Interviewer: The target is a catechol 2,3-dioxygenase-like lactoylglutathione lyase family enzyme.

Its sequence: MKIDRIDHLVLTVKDIDATCTFYTSILGMELETFGEGRKALKFGNQKLNLHQKGKEFEPKAYTPTPGAIDICFITTDNIEQLKAELENKNIQTQGIFERTGATGKIRSIYFRDPDQNLIEVSNYL

The starting antibody Fv, numbered sequentially along each chain: VH: EVKLVESGGGLVKPGGSLKLSCAASGFTFSKYFMSWVRQSPEKRLEWVAEVDKKGNKQYYPDTVTGRFTISRDNAKNILYLEMSSLRSEDTAMYYCTRLLLLPYGVLIIDYWGQGTLVTVSA VL: DILLTQSPASLSASVGETVTITCRASENVLRWVAWYQQKQGKSPQLLVYNSKELAEGVPSRFSGSGSDTQFSLKINTLQPEDFGTYYCQHAFKPPYTFGGGTKLEIK

Here is the predicted structure of the unmutated complex.
Amino acid sequence: MKIDRIDHLVLTVKDIDATCTFYTSILGMELETFGEGRKALKFGNQKLNLHQKGKEFEPKAYTPTPGAIDICFITTDNIEQLKAELENKNIQTQGIFERTGATGKIRSIYFRDPDQNLIEVSNYL
Amino acid sequence: EVKLVESGGGLVKPGGSLKLSCAASGFTFSKYFMSWVRQSPEKRLEWVAEVDKKGNKQYYPDTVTGRFTISRDNAKNILYLEMSSLRSEDTAMYYCTRLLLLPYGVLIIDYWGQGTLVTVSA
Amino acid sequence: DILLTQSPASLSASVGETVTITCRASENVLRWVAWYQQKQGKSPQLLVYNSKELAEGVPSRFSGSGSDTQFSLKINTLQPEDFGTYYCQHAFKPPYTFGGGTKLEIK
Repeated sequence: MKIDRIDHLVLTVKDIDATCTFYTSILGMELETFGEGRKALKFGNQKLNLHQKGKEFEPKAYTPTPGAIDICFITTDNIEQLKAELENKNIQTQGIFERTGATGKIRSIYFRDPDQNLIEVSNYL
Repeated sequence: EVKLVESGGGLVKPGGSLKLSCAASGFTFSKYFMSWVRQSPEKRLEWVAEVDKKGNKQYYPDTVTGRFTISRDNAKNILYLEMSSLRSEDTAMYYCTRLLLLPYGVLIIDYWGQGTLVTVSA
Repeated sequence: DILLTQSPASLSASVGETVTITCRASENVLRWVAWYQQKQGKSPQLLVYNSKELAEGVPSRFSGSGSDTQFSLKINTLQPEDFGTYYCQHAFKPPYTFGGGTKLEIK
């Protein structure tokens, strides 16, 4: 078996509308509605599918838990400017920190989404 | 008490220019996004400009992009709208509006000024 | 651009009646719809935001409902001061468009 890439992840969330708004307006993702009204957030060649806590679609994670995700996104946008924009919208950030990414060093900011998932946004050095 | 008082409206010929002002008081001006909304003679409402707290980012609909410029002076508590290349369809009452930032990045209009009338006519 | 279609365009009702105004969005706007009331000769005022939350000082005879693409504003026990024009607006993504308005006239 040879895995090529992550195609999608599933987030279990308390409030789908809040998550959709945060990821579209703050992170610039595209809202997709599919199937019979299911929602996903697209970016690049990947997506985040959303499950409402307590109304998850089968098959599902064994313990679907809002706030359990810790994920790093890479951007080419200026990270200092993004930090200022987040704070202008009352989103508290931590950073900027130097970290080790999958293929080299990165500079990162951290903040929380509506379910308190840890979101890292980074530039490669 | 929140007060938004617009000025600078008037009669202008097509192709002309006009600069609107909005004097804000009763709140900490620099902590709010601000916008302009216009109302046509047919009573249709149209959002026409938005500016962030510091005046660094502006947003416009396609109907006015390239012709209107929103700006703010946080030291004087004044919001501006510079309008150029005016057309007859720009005739409207122009309202200064305060935007309340709700959780998750949603902006709503919570206060409207009294408006200033712009008439574009030959 | 997201089109908001209000109906009816105008409505006549008597004091004490209950009326409902609708707003349909051409795309999903989640719950991010606001309602404004404009009395004759005045600027608009916020009534409802997030589809169902009453703004400060708005009487409880007003209620909002709906999500995604279908929204309603209901006025119970209509009062003389409720006549005017009502507008919906979405707050989902720019441009933040308004409905065409509903003029409410008191018989």

Designer: Every structure and outcome here reflects a computed view of the interface rather than a laboratory measurement.

Interviewer: What do heavy K53R and light W32H do in the first round?

Designer: They bring a large predicted gain, making this the working design. Heavy R53 hydrogen-bonds to target N88 and N90, as lysine does. The smaller light H32 keeps the hydrogen bond to target T21 but leaves D17. Light L30 and R31 shed contacts around target D15 and D17, while light N28 and L30 reach target L31 and heavy Y104 reaches target F22. The loops may sit better, though neither replacement can take sole credit.

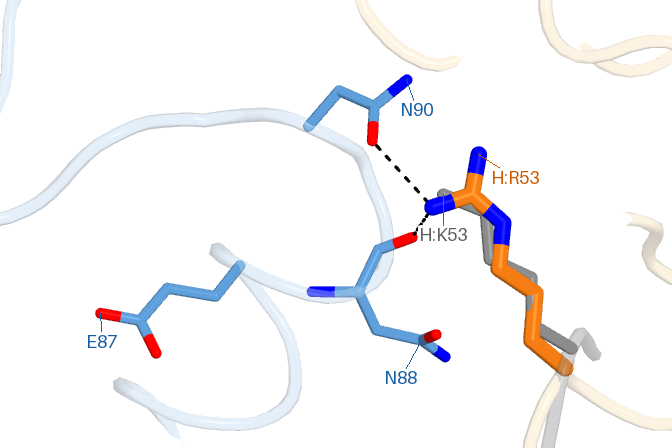
Heavy K53R near target N88 and N90, with the old side chain gray, the new one orange and target residues blue. Throughout, dashed lines are the polar contacts of just the one model drawn; some don't hold up in repeat predictions, and the text doesn't count them.

Interviewer: What about heavy R53K with light L30M and F92W?

Designer: That variant is predicted to bind much more weakly. Heavy K53 keeps arginine's contacts, light M30 trades target L31 for D17, and light W92 spreads onto target C20 and T21. Light R31 regains its starting contacts, so its loop may be slipping back to the earlier arrangement.

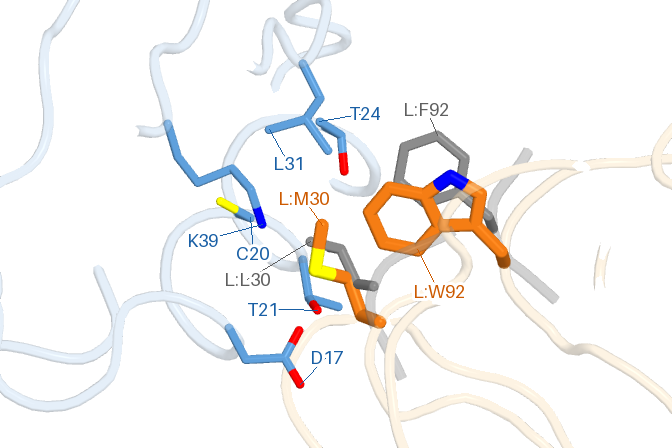
Light L30M and F92W beside target D17, C20, T21, T24 and L31.

Interviewer: And heavy R53Q with light H32L and F92A?

Designer: Predicted binding is essentially unchanged, and the working design stays. The hydrogen bonds to target N90 and T21 disappear, as does light F92's packing against target T24 and L31, while heavy F33 picks up target K89. Those lost contacts seem dispensable in this combination.

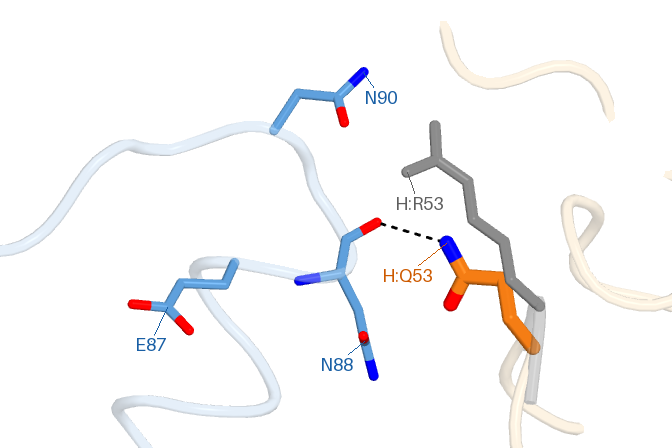
Heavy R53Q beside target E87, N88 and N90.

Interviewer: Suppose heavy R53Q comes with heavy F33Y instead?

Designer: Again the prediction holds level, so neither is kept. Heavy Y33 only grazes target N88 and K89. Heavy Q53 loses target N90 but still bonds to the N88 backbone, which suggests that a long hydrogen-bond donor can serve here without a charge.

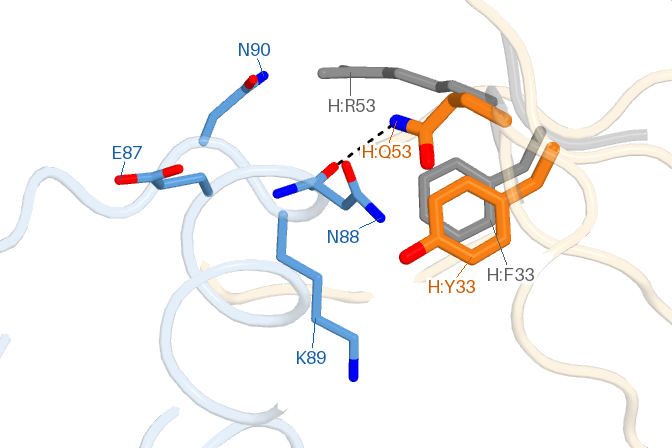
Heavy R53Q and F33Y around target N88, K89 and N90.

Interviewer: How do heavy F33K and K57N fare?

Designer: They give a large predicted loss, with no reliable placement on the target. In the working design, heavy F33 rests against target N88 and heavy K57 forms a salt bridge with target E85. Removing the ring, the charge pair or both could be responsible.

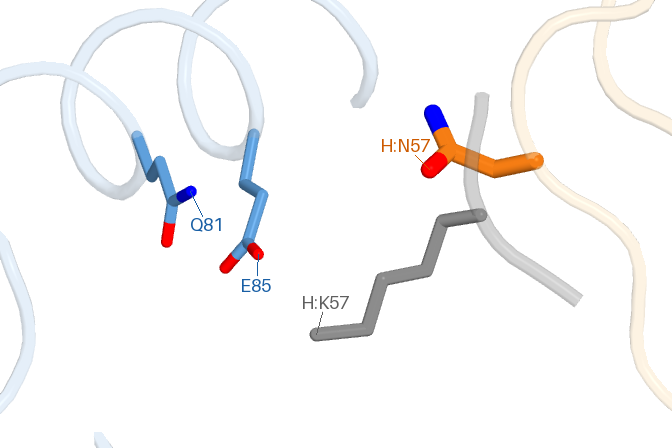
Heavy K57N near target Q81 and E85.

Interviewer: What happens with heavy G105W and V106L?

Designer: Binding is predicted to be far weaker. Heavy W105 exchanges glycine's backbone hydrogen bond to target S25 for one to the K89 backbone, and lies against target F22, I26, K89, I91 and P114. Heavy L106 meets target T21, but heavy Y104 loses target F22. Despite the extra packing, the bulk may disturb the loop's fit.

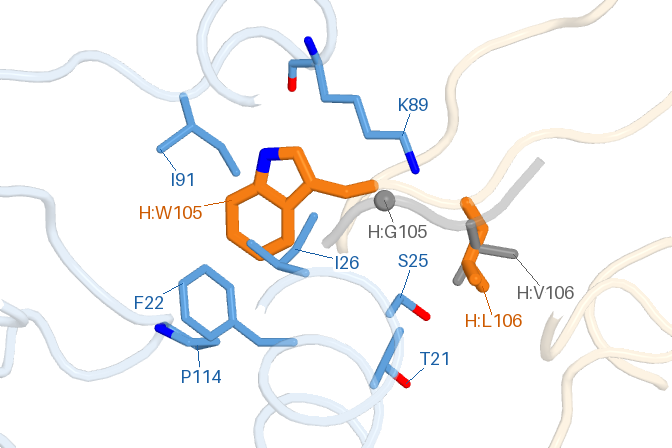
Heavy G105W and V106L among target T21, F22, S25, I26, K89 and P114.

Interviewer: Take heavy F33Q and L101Q with light L30W.

Designer: A large loss is predicted, and the pose is too uncertain to read. Polar glutamines replace the side chains lying against target N88, K89 and N90, while tryptophan adds bulk beside target C20 and L31. Either patch could suffer.

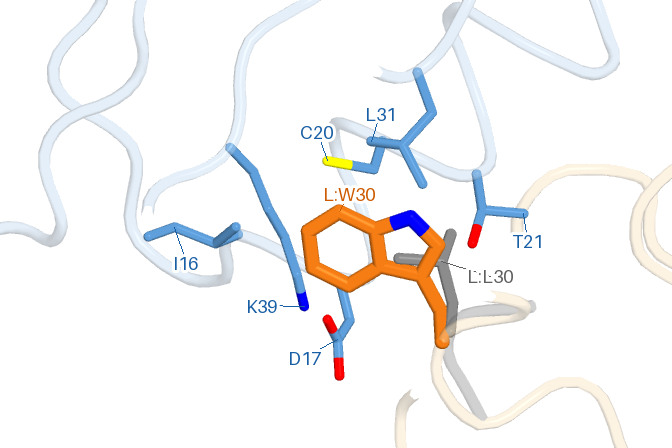
Light L30W, overlaid on the working design's pose, near target C20, L31 and K39.

Interviewer: Where do heavy R53S and Y104N with light F92Q lead?

Designer: To much weaker predicted binding, without a dependable pose. Asparagine probably cannot cover target A18, T21, F22 and P114 as heavy Y104 does, and serine may fall short of target N88. Light F92's ring goes too, so the causes are entangled.

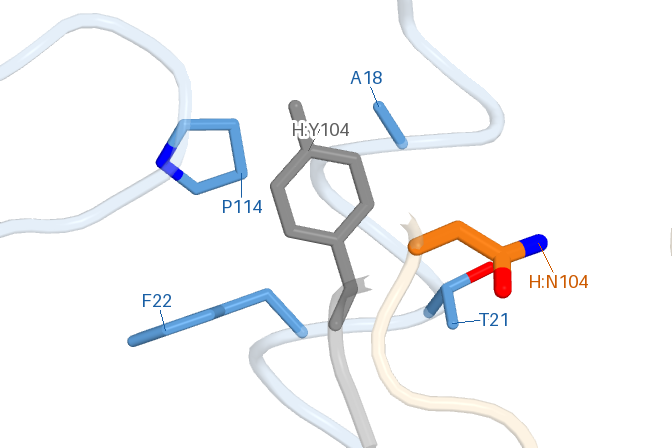
Heavy Y104N, overlaid on the working design's pose, near target A18, T21, F22 and P114.

Interviewer: What about the threonine replacements heavy F33T and light F92T?

Designer: The predicted loss is large. Heavy T33 has no lasting contact with the target, and light T92 merely brushes target S25 instead of covering T24 and L31. Short side chains seem unable to span both gaps.

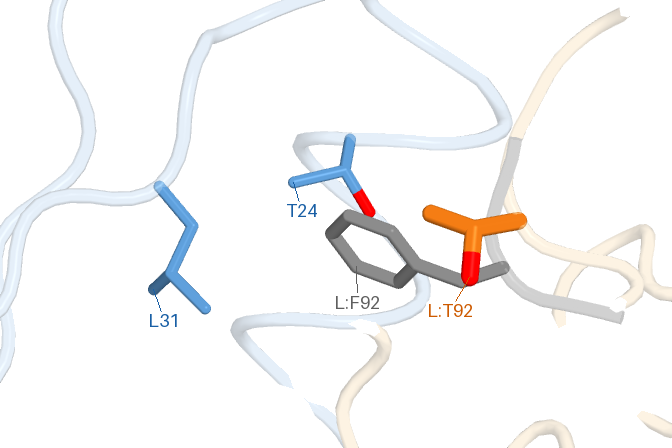
Light F92T beside target T24 and L31.

Interviewer: How does the round with heavy D52N, Y104F and G105L go?

Designer: It is predicted to bind far more weakly, and its contacts are unresolved. Heavy D52, which hydrogen-bonds to target N88, loses its charge, and heavy Y104 its hydroxyl. Leucine may also crowd the glycine's place beside target S25, consistent with the tryptophan result.

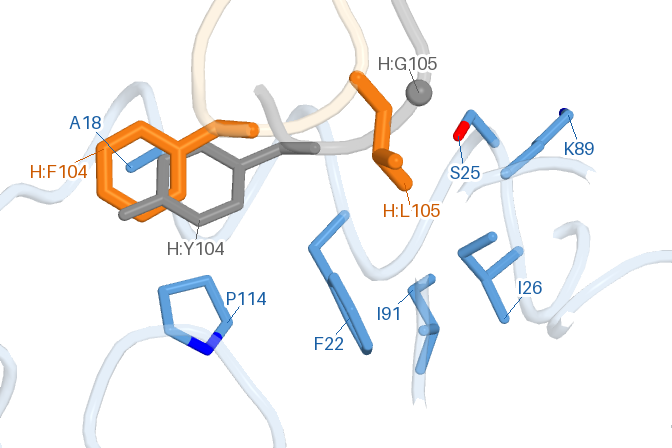
Heavy Y104F and G105L near target A18, F22, S25 and P114.

Interviewer: And heavy D52N and Y104L with light R31Y?

Designer: That is a predicted loss. Heavy N52 scarcely reaches target N88, and heavy F33 shifts from there to target K89. Heavy L104 holds target A18 and T21 but misses F22 and P114, while light Y31 cannot keep the salt bridge to target D17. Each may contribute.

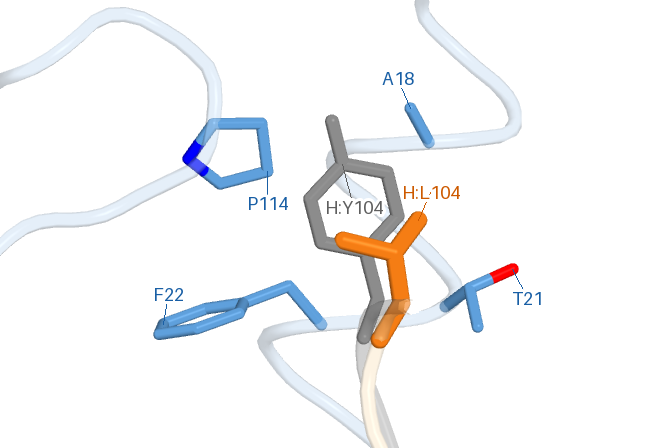
Heavy Y104L beside target A18, T21, F22 and P114.

Interviewer: What comes of heavy V106P with light F92N?

Designer: A large predicted loss, with no trustworthy pose. Proline may distort the heavy loop near target T21 and S25, and asparagine puts a polar group by hydrophobic target L31. Since light F92A is tolerated in another combination, losing that ring is an incomplete explanation.

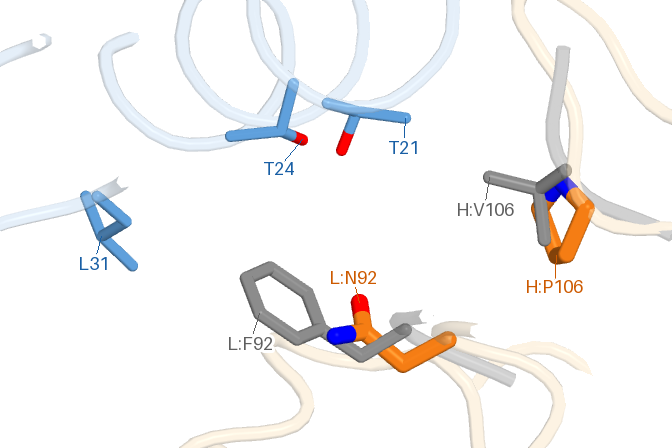
Light F92N and heavy V106P near target T21, T24 and L31.

Interviewer: Consider heavy F33I, Y104M and V106I.

Designer: Predicted binding falls sharply, and the antibody's placement is unclear. The new side chains are all hydrophobic, but the rings facing target N88 and F22 are gone. Flat aromatic shape may matter more than greasiness alone.

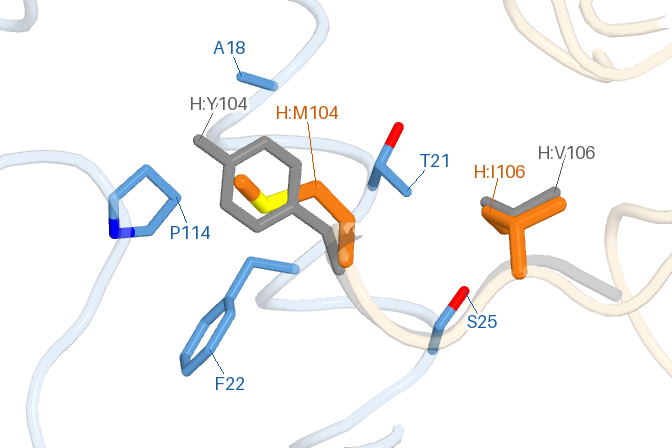
Heavy Y104M and V106I near target A18, T21, F22 and P114.

Interviewer: What about heavy F33Y and V106I with light R31S?

Designer: This variant is predicted to bind more tightly and becomes the working design. Heavy Y33 turns packing on target N88 into hydrogen bonds with its side chain and backbone. Heavy I106 settles against target T21, which valine only skims. Light S31 swaps the salt bridge to target D17 for side-chain and backbone hydrogen bonds. Both heavy replacements also appear in rounds without a gain, so the credit belongs to the combination.

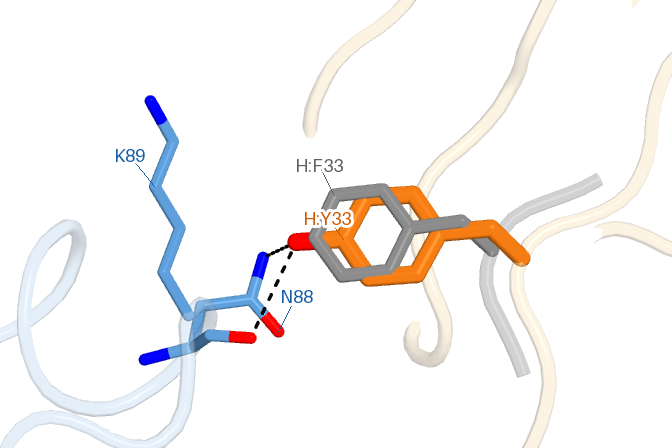
Heavy F33Y beside target N88 and K89.

Interviewer: From there, what do heavy Y104D and light F92L do?

Designer: They produce a large predicted loss with no credible pose, and are dropped. Aspartate would put a short, charged group on the largely nonpolar patch at target A18, F22 and P114. That is a plausible cause, though light L92's share is unknown.

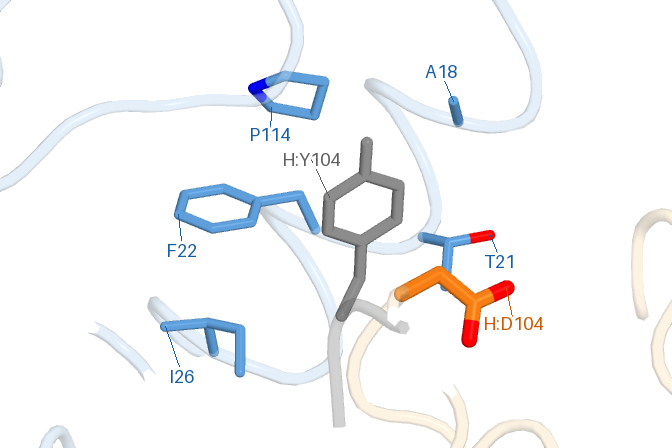
Heavy Y104D near target A18, T21, F22 and P114.

Interviewer: Which design comes out best overall?

Designer: The one carrying heavy F33Y, K53R and V106I with light R31S and W32H. It is predicted to bind much more tightly than the start, with moderate confidence in the modelled interface.

Its sequence: VH: EVKLVESGGGLVKPGGSLKLSCAASGFTFSKYYMSWVRQSPEKRLEWVAEVDRKGNKQYYPDTVTGRFTISRDNAKNILYLEMSSLRSEDTAMYYCTRLLLLPYGILIIDYWGQGTLVTVSA VL: DILLTQSPASLSASVGETVTITCRASENVLSHVAWYQQKQGKSPQLLVYNSKELAEGVPSRFSGSGSDTQFSLKINTLQPEDFGTYYCQHAFKPPYTFGGGTKLEIK

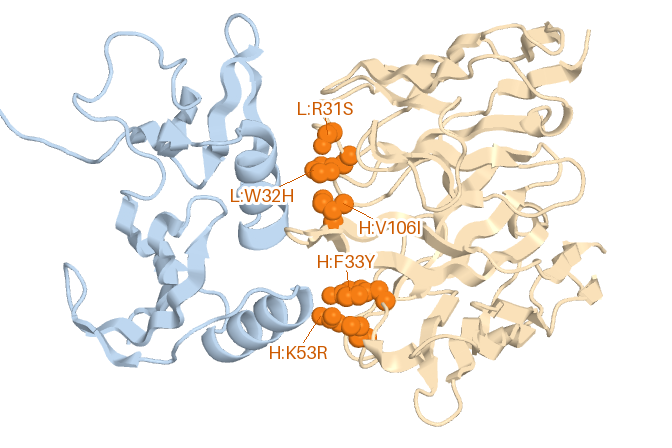
The whole final complex, with the target pale blue, the binder pale orange and side chains that differ from the start as orange spheres.

Interviewer: What does this target want from a binder?

Designer: The predictions favor polar partners around target N88 and N90: a ring that can hydrogen-bond at heavy 33, aspartate at heavy 52 and a long donor at heavy 53. Nearby, heavy K57 pairs with target E85, and heavy L101 lies against target K89 and N90.

Along the target helix bearing A18, T21, F22 and S25, they favor tyrosine at heavy 104, glycine at heavy 105 and a branched hydrophobic residue at heavy 106. Compact light S31 and H32 hydrogen-bond to target D17 and T21. Hydrophobic light L30 and F92 cover target L31, and light D68 pairs with target K39.

Because replacements always come in groups, the cautions are inferences. The predictions argue against removing the ring at heavy 33, replacing heavy Y104, enlarging heavy G105, or putting polar side chains at light 92. Added bulk can touch more of the target and still be predicted to bind more weakly.